Side-chain replacements in a minibinder against an Acinetobacter DUF551 protein

The target is a DUF551 domain-containing protein from Acinetobacter, possibly just one domain of it. Its site combines strands and loops, with nonpolar side chains alongside polar and acidic ones.

Target sequence: MMVNERNSFAAFLKTKGIVKIDWNSLGVITNVVREAGCSLGYNDLELMQEVWEAKTQAMPTWISVKDEEPPADTMVLICWSESPDIQPEIDYMTCDEDLNHFWANYDNDPPSHWMYFHKVPKESGAEQ

Starting binder, 91 residues: SEEEEYELLKMLFIKLLERQIQRLEQRLARFELSEEVKEKIEELIEILERIINNEVGNMSAEEIFEYFEMLIDRQKSIRREVNAEAAAARQ

Folding the sequences together gives this model.
């Protein structure tokens, strides 16, 4: 479980009577401090962690272009953090002959964030 | 749902193509281009307009990505030719 996921999970667990929780580097819970009356055991917390991780991995997140550029020639969702009233659009980052990367549509007003289409079908015959 | 995501993909693909047409039209207006290159740009614009107006509603996701690959290939070819003509004109 990623460090930022641990912080949000710990905050949720505080609402359930868990004062403190610690993990090792493998993501295994190593310490738990409970309020009086809290009955959650290690097995309960490990199951809650599995559900939390599955929920978090199913939720797409915006990726900052400063942290990671999108793969080249790939349709991605884009947005501008300084202009939250602009609806997300699609663009793609491409390269010139010198392998310099630029946004195909928005090279003069580059987006701040991008996101994969994680839930869009890509296969032929994927009709439901 | 998958159906809602698919309809969103089609709508966003239309917006992508509309933006690409605007960029191609700006390229025609900004550069003095050979007739051969102008015709390639105009042909691509016509293809994209046809896709937007007549075809996206019936495309599968696979077809959308196939048209996207065609768009990329044509844009890279056109950009290479525009750059070569601009460099030749400066000499």
């Amino acid at each position: 479980m990623m460090v930022n996921e641990r912080n949000s999970f710990a905050a949720f667990l505080k609402t359930k009577g868990i004062v403190k929780i610690d993990w090792n580097s493998l993501g295994v819970i190593t310490n738990v401090v409970r309020e009086a009356g809290c009955s959650l055991g290690y097995n309960d917390l490990e199951l809650m962690q599995e559900v939390w991780e599955a929920k978090t991995q199913a939720m797409p997140t915006w990726i900052s272009v400063k942290d990671e550029e999108p793969p080249a020639d790939t349709m991605v969702l884009i947005c501008w953090s300084e202009s939250p009233d602009i609806q997300p659009e699609i663009d793609y980052m491409t390269c010139d002959e010198d392998l310099n990367h630029f946004w195909a549509n928005y090279d003069n007003d580059p987006p701040s964030h991008w996101m994969y289409f994680h839930k869009v079908p890509k296969e032929s015959g994927a009709e439901q | 749902s998958e159906e809602e995501e698919y309809e969103l993909l089609k709508m966003l693909f239309i917006k992508l193509l509309e933006r690409q047409i605007q960029r191609l039209e700006q390229r025609l207006a900004r550069f003095e281009l050979s007739e051969e290159v102008k015709e390639k740009i105009e042909e691509l614009i016509e293809i994209l307009e046809r896709i937007i107006n007549n075809e996206v509603g019936n495309m599968s996701a696979e077809e959308i990505f196939e048209y996207f690959e065609m768009l990329i290939d044509r844009q890279k070819s056109i950009r290479r030719e525009v750059n070569a003509e601009a460099a030749a004109a400066r000499q």

The binder's first helix lies against target residues including Ile90, Tyr92 and the loop from Asn105 to Asp107, while its third helix meets Asp73 to Met75, Tyr92, Glu97 and Phe102. All structures and effects on binding here are computed, not measured. Each mutant is made from and compared with the template, meaning the best design so far.

The first mutant changes the binder's phenylalanine 65 to tyrosine and serine 77 to threonine, both in helix 3. Phe65 rests on target Met75, and Ser77 has no lasting contact. Should these replacements be made, recognition of the target is predicted to improve, so both enter the template. Tyr65 keeps Met75 and also reaches target Val120, while Thr77 stays out of the interface. The longer aromatic side chain may cover more surface, though neither replacement is tested alone.

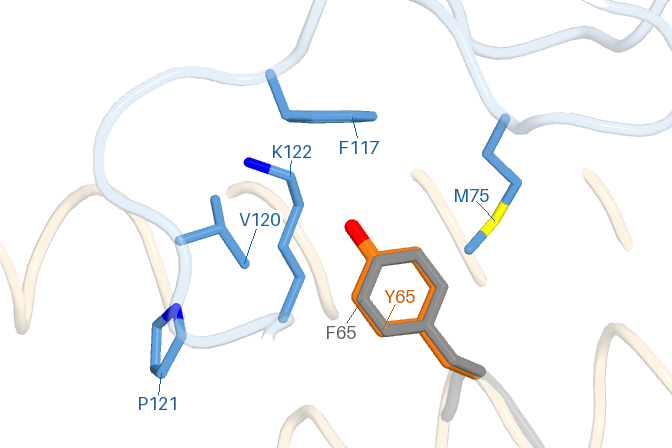
Phenylalanine 65 to tyrosine, with the old side chain gray, the new one orange, and target residues including Met75 and Val120 blue. Throughout, dashed lines are the polar contacts of just the one model drawn; the discussion ignores those that don't recur across predictions.

In binder helix 1, arginine 19 goes to lysine and glutamine 20 to serine. Arg19 forms a salt bridge with target Glu89, lies against Asn105 and Tyr106, and hydrogen-bonds to the latter; Gln20 hydrogen-bonds to target Tyr92 and Asn105. Given this pair, the model would expect improved binding, and both are carried forward. Lys19 retains only the packing, and Ser20 only the bond to Asn105. However, binder Arg23 now engages target Asn105 and Asp107, and binder Leu12 reaches Leu77, although binder Phe13 leaves Met75. Smaller side chains may let the helix settle against the loop.

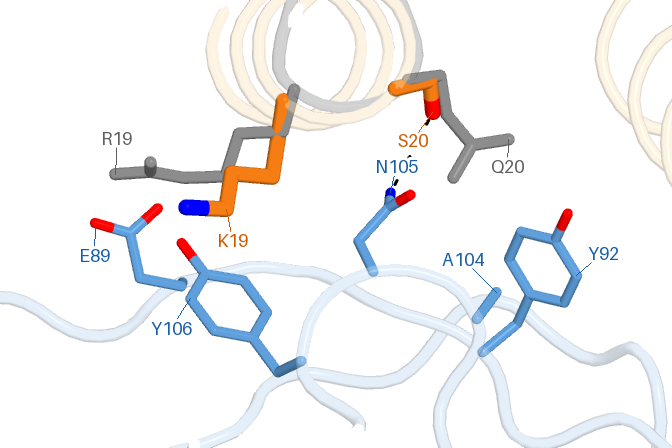
Arginine 19 to lysine and glutamine 20 to serine, with target Glu89, Tyr92, Asn105 and Tyr106.

Next come leucine 8 to isoleucine and arginine 23 to glutamine in helix 1. Leu8 has no stable partner, while Arg23 leans on target Asn105 and pairs with Asp107. Scored against the target, this mutant shows a large predicted loss in affinity. Gln23 hydrogen-bonds to the backbone of target Ala104, and binder Leu12 loses Leu77. A neutral amide probably cannot make up for the salt bridge.

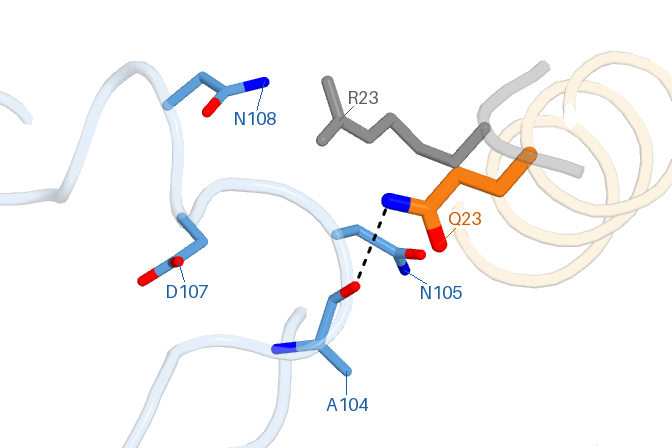
Arginine 23 to glutamine, with target Ala104, Asn105 and Asp107.

Another mutant takes serine 1 to tryptophan and phenylalanine 68 to threonine. Ser1 sits free at the binder's tip, and Phe68 in helix 3 nestles among target Asp73, Thr74, Met75 and Tyr92. Its binding is assessed by the model as far weaker than the template's. Trp1 finds target Phe117, but Thr68 holds only Met75, the binder shifts, and its Leu16 comes away from Met75 and Tyr92. Removing the ring likely leaves a space that threonine cannot fill.

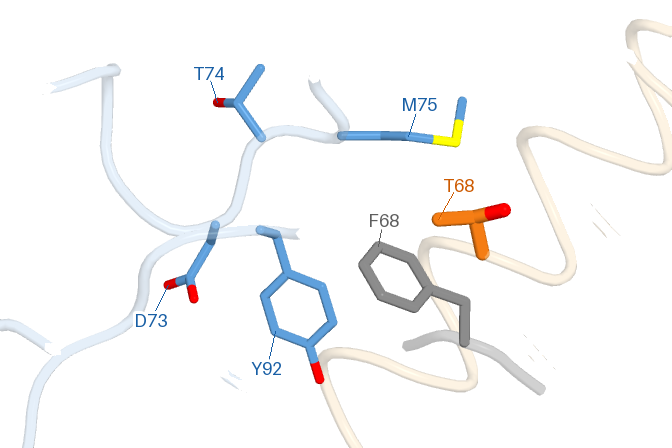
Phenylalanine 68 to threonine, with target Asp73, Thr74, Met75 and Tyr92.

Serine 20 to asparagine and arginine 23 to tyrosine alter the binder residues that hydrogen-bond to target Asn105 and pair with Asp107, respectively. Predicted binding strength seems far lower than for the template. Asn20 preserves the hydrogen bond, but Tyr23 only grazes Asn105, which suggests the missing positive charge as the cause.

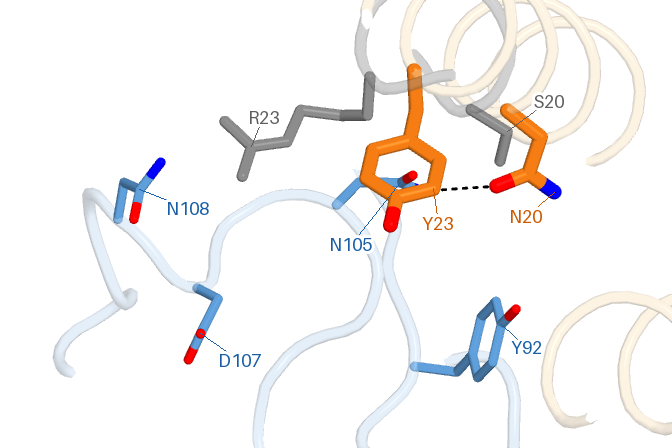
Arginine 23 to tyrosine and serine 20 to asparagine, with target Tyr92, Asn105 and Asp107.

Leucine 8 to methionine is combined with lysine 19 to histidine. Binder Leu8 makes no regular contact, and Lys19 lies along target Asn105 and Tyr106. The computed verdict is greatly reduced binding. His19 touches the same residues as lysine and Met8 gains nothing, so the contacts do not explain the drop.

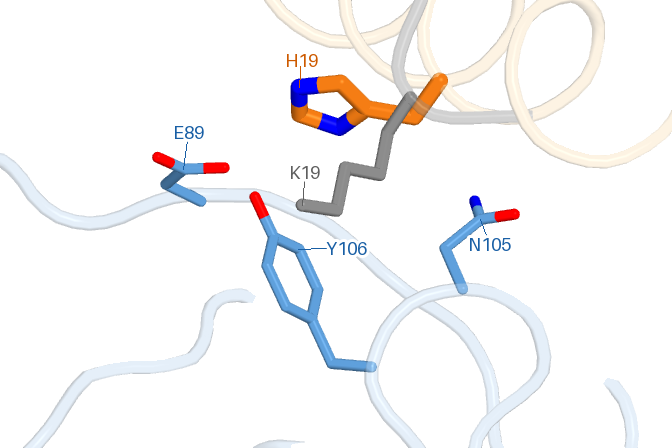
Lysine 19 to histidine, with target Glu89, Asn105 and Tyr106.

Also in helix 1, leucine 12 goes to glutamine and serine 20 to leucine. Leu12 sits against target Leu77 and Ile90, and Ser20 bonds to Asn105. With these replacements, recognition is expected to deteriorate sharply. Gln12 keeps Ile90 and bonds to the backbone of target Pro88, while Leu20 merely rests on Asn105. New contacts appear elsewhere, but binder Arg23 loses its salt bridge. A polar group on a greasy patch and a greasy group at a hydrogen-bonding spot could each be costly.

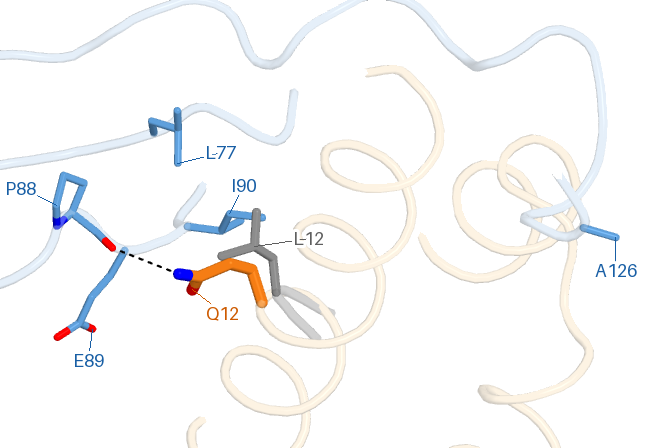
Leucine 12 to glutamine, with target Leu77, Pro88 and Ile90.

Serine 20 to leucine is then paired with tyrosine 65 to glycine. In the template, these binder residues meet target Asn105 and Met75, respectively. For this pair, the model would expect much diminished binding. Leu20 only brushes target Tyr92 and Asn105, and Gly65 has no side chain to offer. The lost hydrogen bond, the lost packing and glycine's poor helix propensity may all contribute.

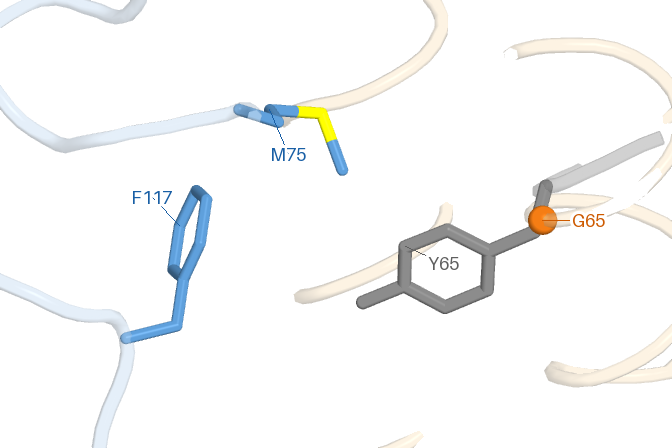
Tyrosine 65 to glycine, with target Met75 and Phe117.

Arginine 23 to glutamine and phenylalanine 68 to isoleucine change the binder's partner for target Asp107 and its ring beside target Met75 and Tyr92. Against the target, the computed result is a large loss in affinity. Gln23 skims Ala104 and Asn105, Ile68 retains only Met75, and the binder moves, breaking the hydrogen bond from its Ser20. Hydrophobicity alone may not suffice at 68, but Gln23 could account for much of the loss.

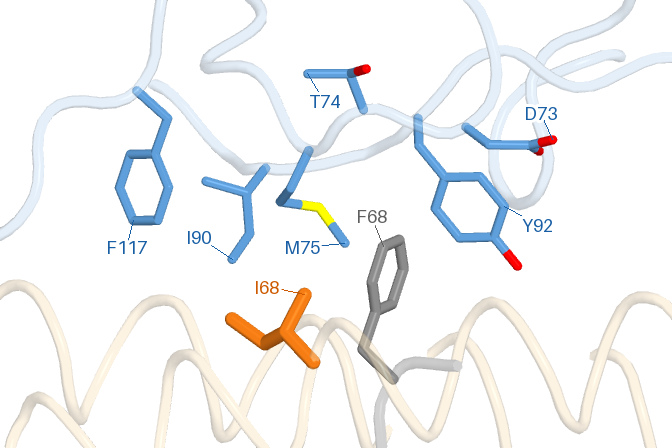
Phenylalanine 68 to isoleucine, with target Asp73, Thr74, Met75 and Tyr92.

The next mutant returns lysine 19 to arginine and takes threonine 77 to glutamate. Binder Lys19 contacts target Asn105 and Tyr106, while Thr77 is off the interface. Its modelled binding is weaker than the template's. Arg19 recovers the salt bridge to target Glu89 and the hydrogen bond to Tyr106, so added polar contacts are no guarantee of a gain. They may not repay the cost of shedding water, or Glu77 may be unwelcome near an acidic target.

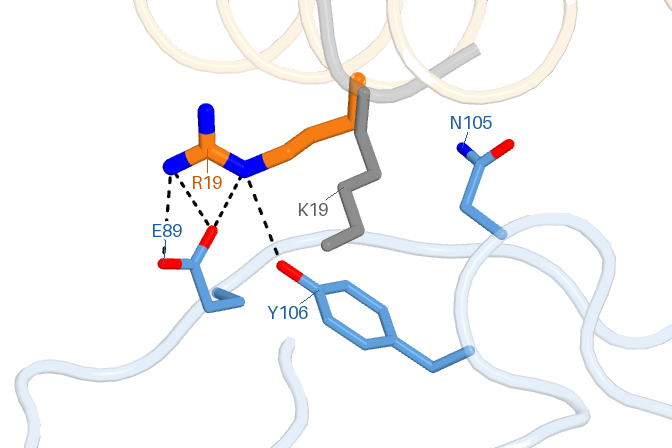
Lysine 19 to arginine, with target Glu89, Asn105 and Tyr106.

Leucine 8 to arginine comes with arginine 79 to lysine. Binder Leu8 lacks a steady partner, and Arg79 in helix 3 lies on target Phe102. Binding strength seems lower than the template's in the prediction. Arg8 grazes target Phe117 and Lys79 still meets Phe102, but binder Arg23 loses its bridge to Asp107. That indirect change may matter, as may arginine's flat end, which suits an aromatic ring.

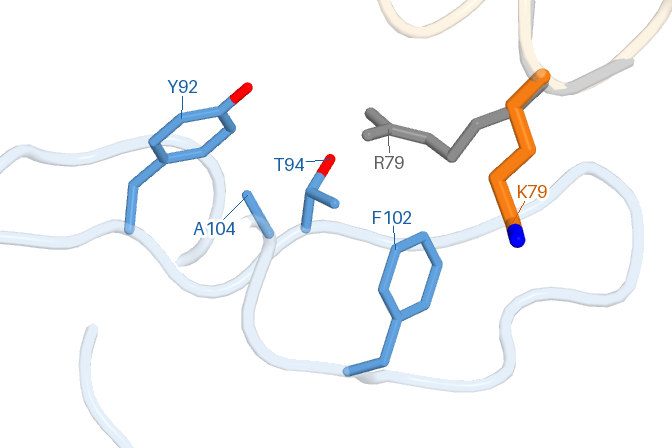
Arginine 79 to lysine, with target Tyr92, Thr94 and Phe102.

Lysine 19 to phenylalanine and serine 20 to arginine replace the binder residues that lie along target Asn105 and Tyr106 and hydrogen-bond to Asn105. The model's verdict is severely reduced binding. It cannot place this mutant reliably, so no new contacts can be read. Bulky neighbours might simply crowd the target loop.

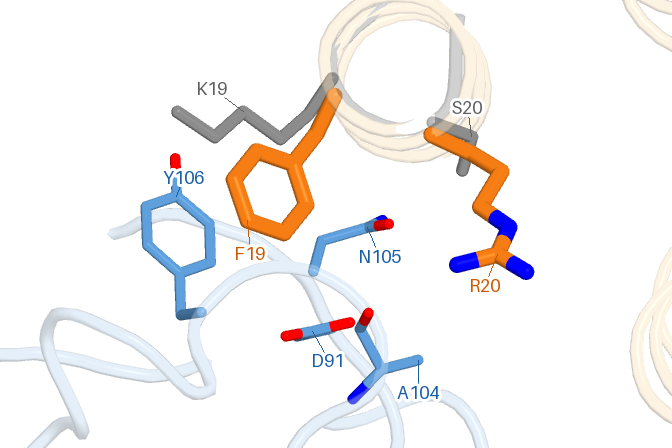
Lysine 19 to phenylalanine and serine 20 to arginine, laid onto the template's pose, with target Asp91, Asn105 and Tyr106.

Now methionine 11 goes to glutamine and arginine 79 to valine. Met11 in binder helix 1 has no persistent contact, whereas Arg79 touches target Phe102. Should both be made, predicted recognition deteriorates greatly. Neither new residue holds on to the target. Valine is probably too short to reach Phe102, and its branched shape is also less suited to a helix.

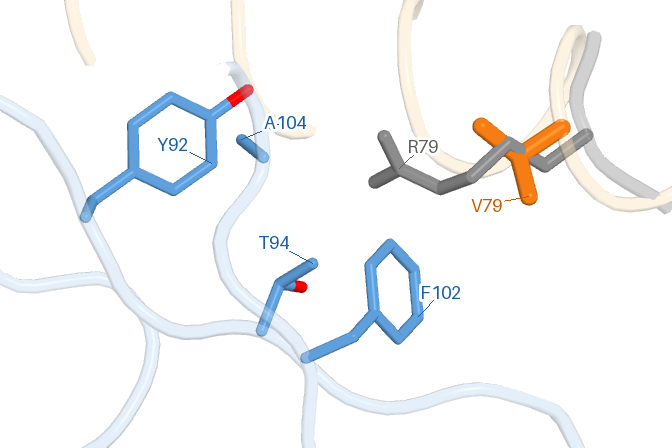
Arginine 79 to valine, with target Tyr92, Thr94 and Phe102.

Leucine 9 to lysine and leucine 16 to valine both fall in helix 1. Leu9 rests on target Phe117, and Leu16 on Met75, Ile90 and Tyr92. Given these replacements, the model would expect far poorer binding. No dependable bound arrangement emerges, but adding a charge and shortening a side chain plausibly spoils the helix's nonpolar face.

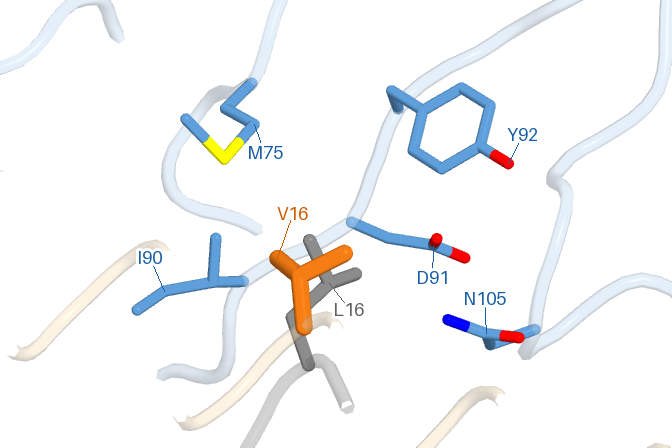
Leucine 16 to valine, with target Met75, Ile90 and Tyr92.

In the same helix, tyrosine 6 goes to lysine and leucine 16 to phenylalanine. Tyr6 has no settled contact, while Leu16 sits among target Met75, Ile90 and Tyr92. Scored against the target, this mutant shows a predicted gain in affinity and becomes the template. Phe16 spreads over target Ile90, Asp91 and Tyr92, and Lys6 stays clear. The binder repositions, its Leu12 leaving Leu77 and its Phe68 leaving Asp73. A broad ring may fit this strand better, though Lys6 could contribute.

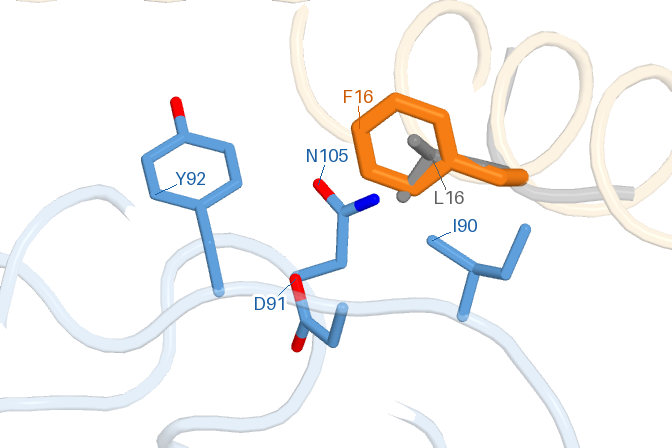
Leucine 16 to phenylalanine, with the old binder laid onto the new pose beside target Ile90, Asp91 and Tyr92.

On this template, glutamate 5 goes to methionine and arginine 23 to leucine. Glu5 in helix 1 brushes target Lys119 and Val120, and Arg23 bonds to the Asn105 backbone and pairs with Asp107. Binding is computed to be weaker than the template's. The pose shifts and binder Phe16 gains contact with Asn105, but Met5 has no partner and Leu23 only leans on Asn105. Loss of the salt bridge is again the likely reason.

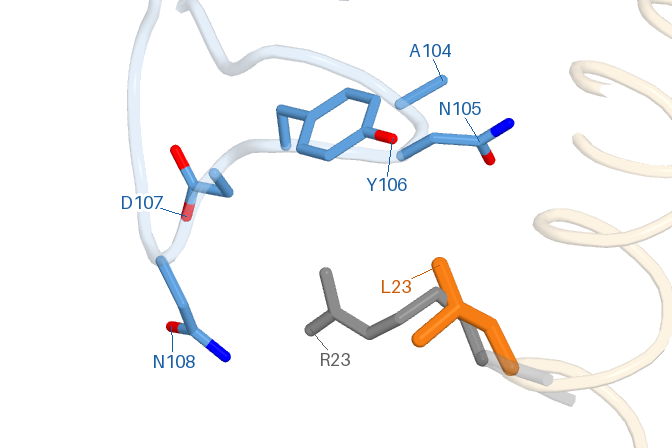
Arginine 23 to leucine, with target Asn105, Tyr106 and Asp107.

In helix 3, alanine 61 goes to methionine and lysine 76 to arginine. Ala61 has no firm contact, and Lys76 forms a salt bridge with target Asp73. Predicted binding strength seems about level with the template's, so neither is kept. In a shifted pose, Met61 skims target Phe117 and Lys119, Arg76 maintains the bridge, and binder Phe68 regains Asp73. Either positive side chain appears to serve at 76.

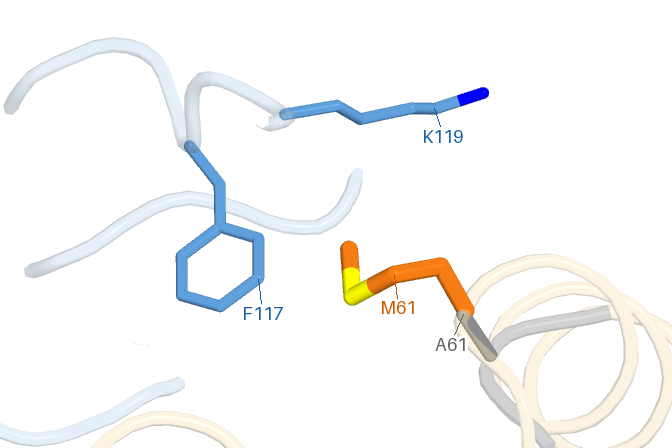
Alanine 61 to methionine, with target Phe117 and Lys119.

Glutamate 5 to methionine is also tried with tyrosine 67 to lysine. Binder Glu5 lightly touches target Lys119 and Val120, and Tyr67 in helix 3 is off the interface. The computed verdict is essentially unchanged binding, and the template stays. The binder shifts, but neither new residue engages the target. Met5 thus looks tolerable, which points to Leu23 as the cause of the loss when those two are combined.

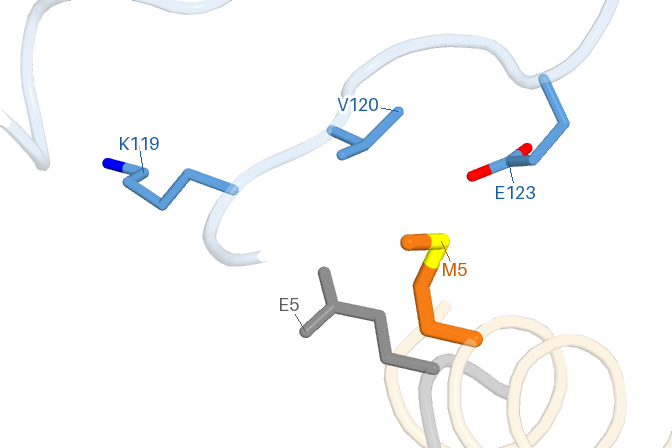
Glutamate 5 to methionine, with target Lys119, Val120 and Glu123.

The best design overall carries Lys6, Phe16, Lys19, Ser20, Tyr65 and Thr77. It is predicted to bind far better than the start, and its interface is modelled with confidence.

Final sequence: SEEEEKELLKMLFIKFLEKSIQRLEQRLARFELSEEVKEKIEELIEILERIINNEVGNMSAEEIYEYFEMLIDRQKTIRREVNAEAAAARQ

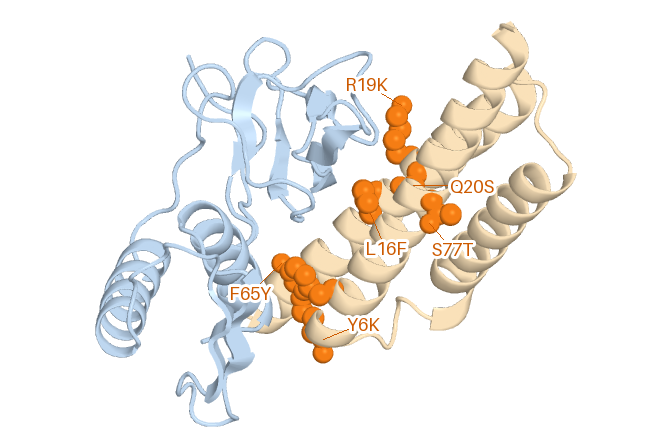
The whole final complex, with the target pale blue, the binder pale orange, and side chains that differ from the start as orange spheres.

The predictions favor a nonpolar centre with broad rings: binder Phe16 over target Ile90 to Tyr92, Phe68 against Thr74, Met75 and Tyr92, and Tyr65 on Met75 and, in the final pose, Val3, Asn4 and Asn7. Binder Leu8, Leu9, Leu12 and Phe13 extend this surface to target Val120, Phe117, Ile90 and Met75, respectively.

Around that centre, they favor long positive side chains, most consistently binder Arg23 facing target Asp107, along with Arg79 on Phe102 and Tyr92, and lysine or arginine at 76 facing Asp73. Beside target Asn105 and Tyr106, the preferred binder combination is a flexible Lys19 and a small, hydrogen-bonding Ser20. Binder positions 5, 61 and 67 appear more forgiving.

Since the replacements come in pairs, each single-position preference is an inference. With that caveat, the predictions argue against removing the charge at binder position 23, shrinking 16, 65, 68 or 79, making 9 or 12 polar, and putting rings at 19 or bulky side chains at 20.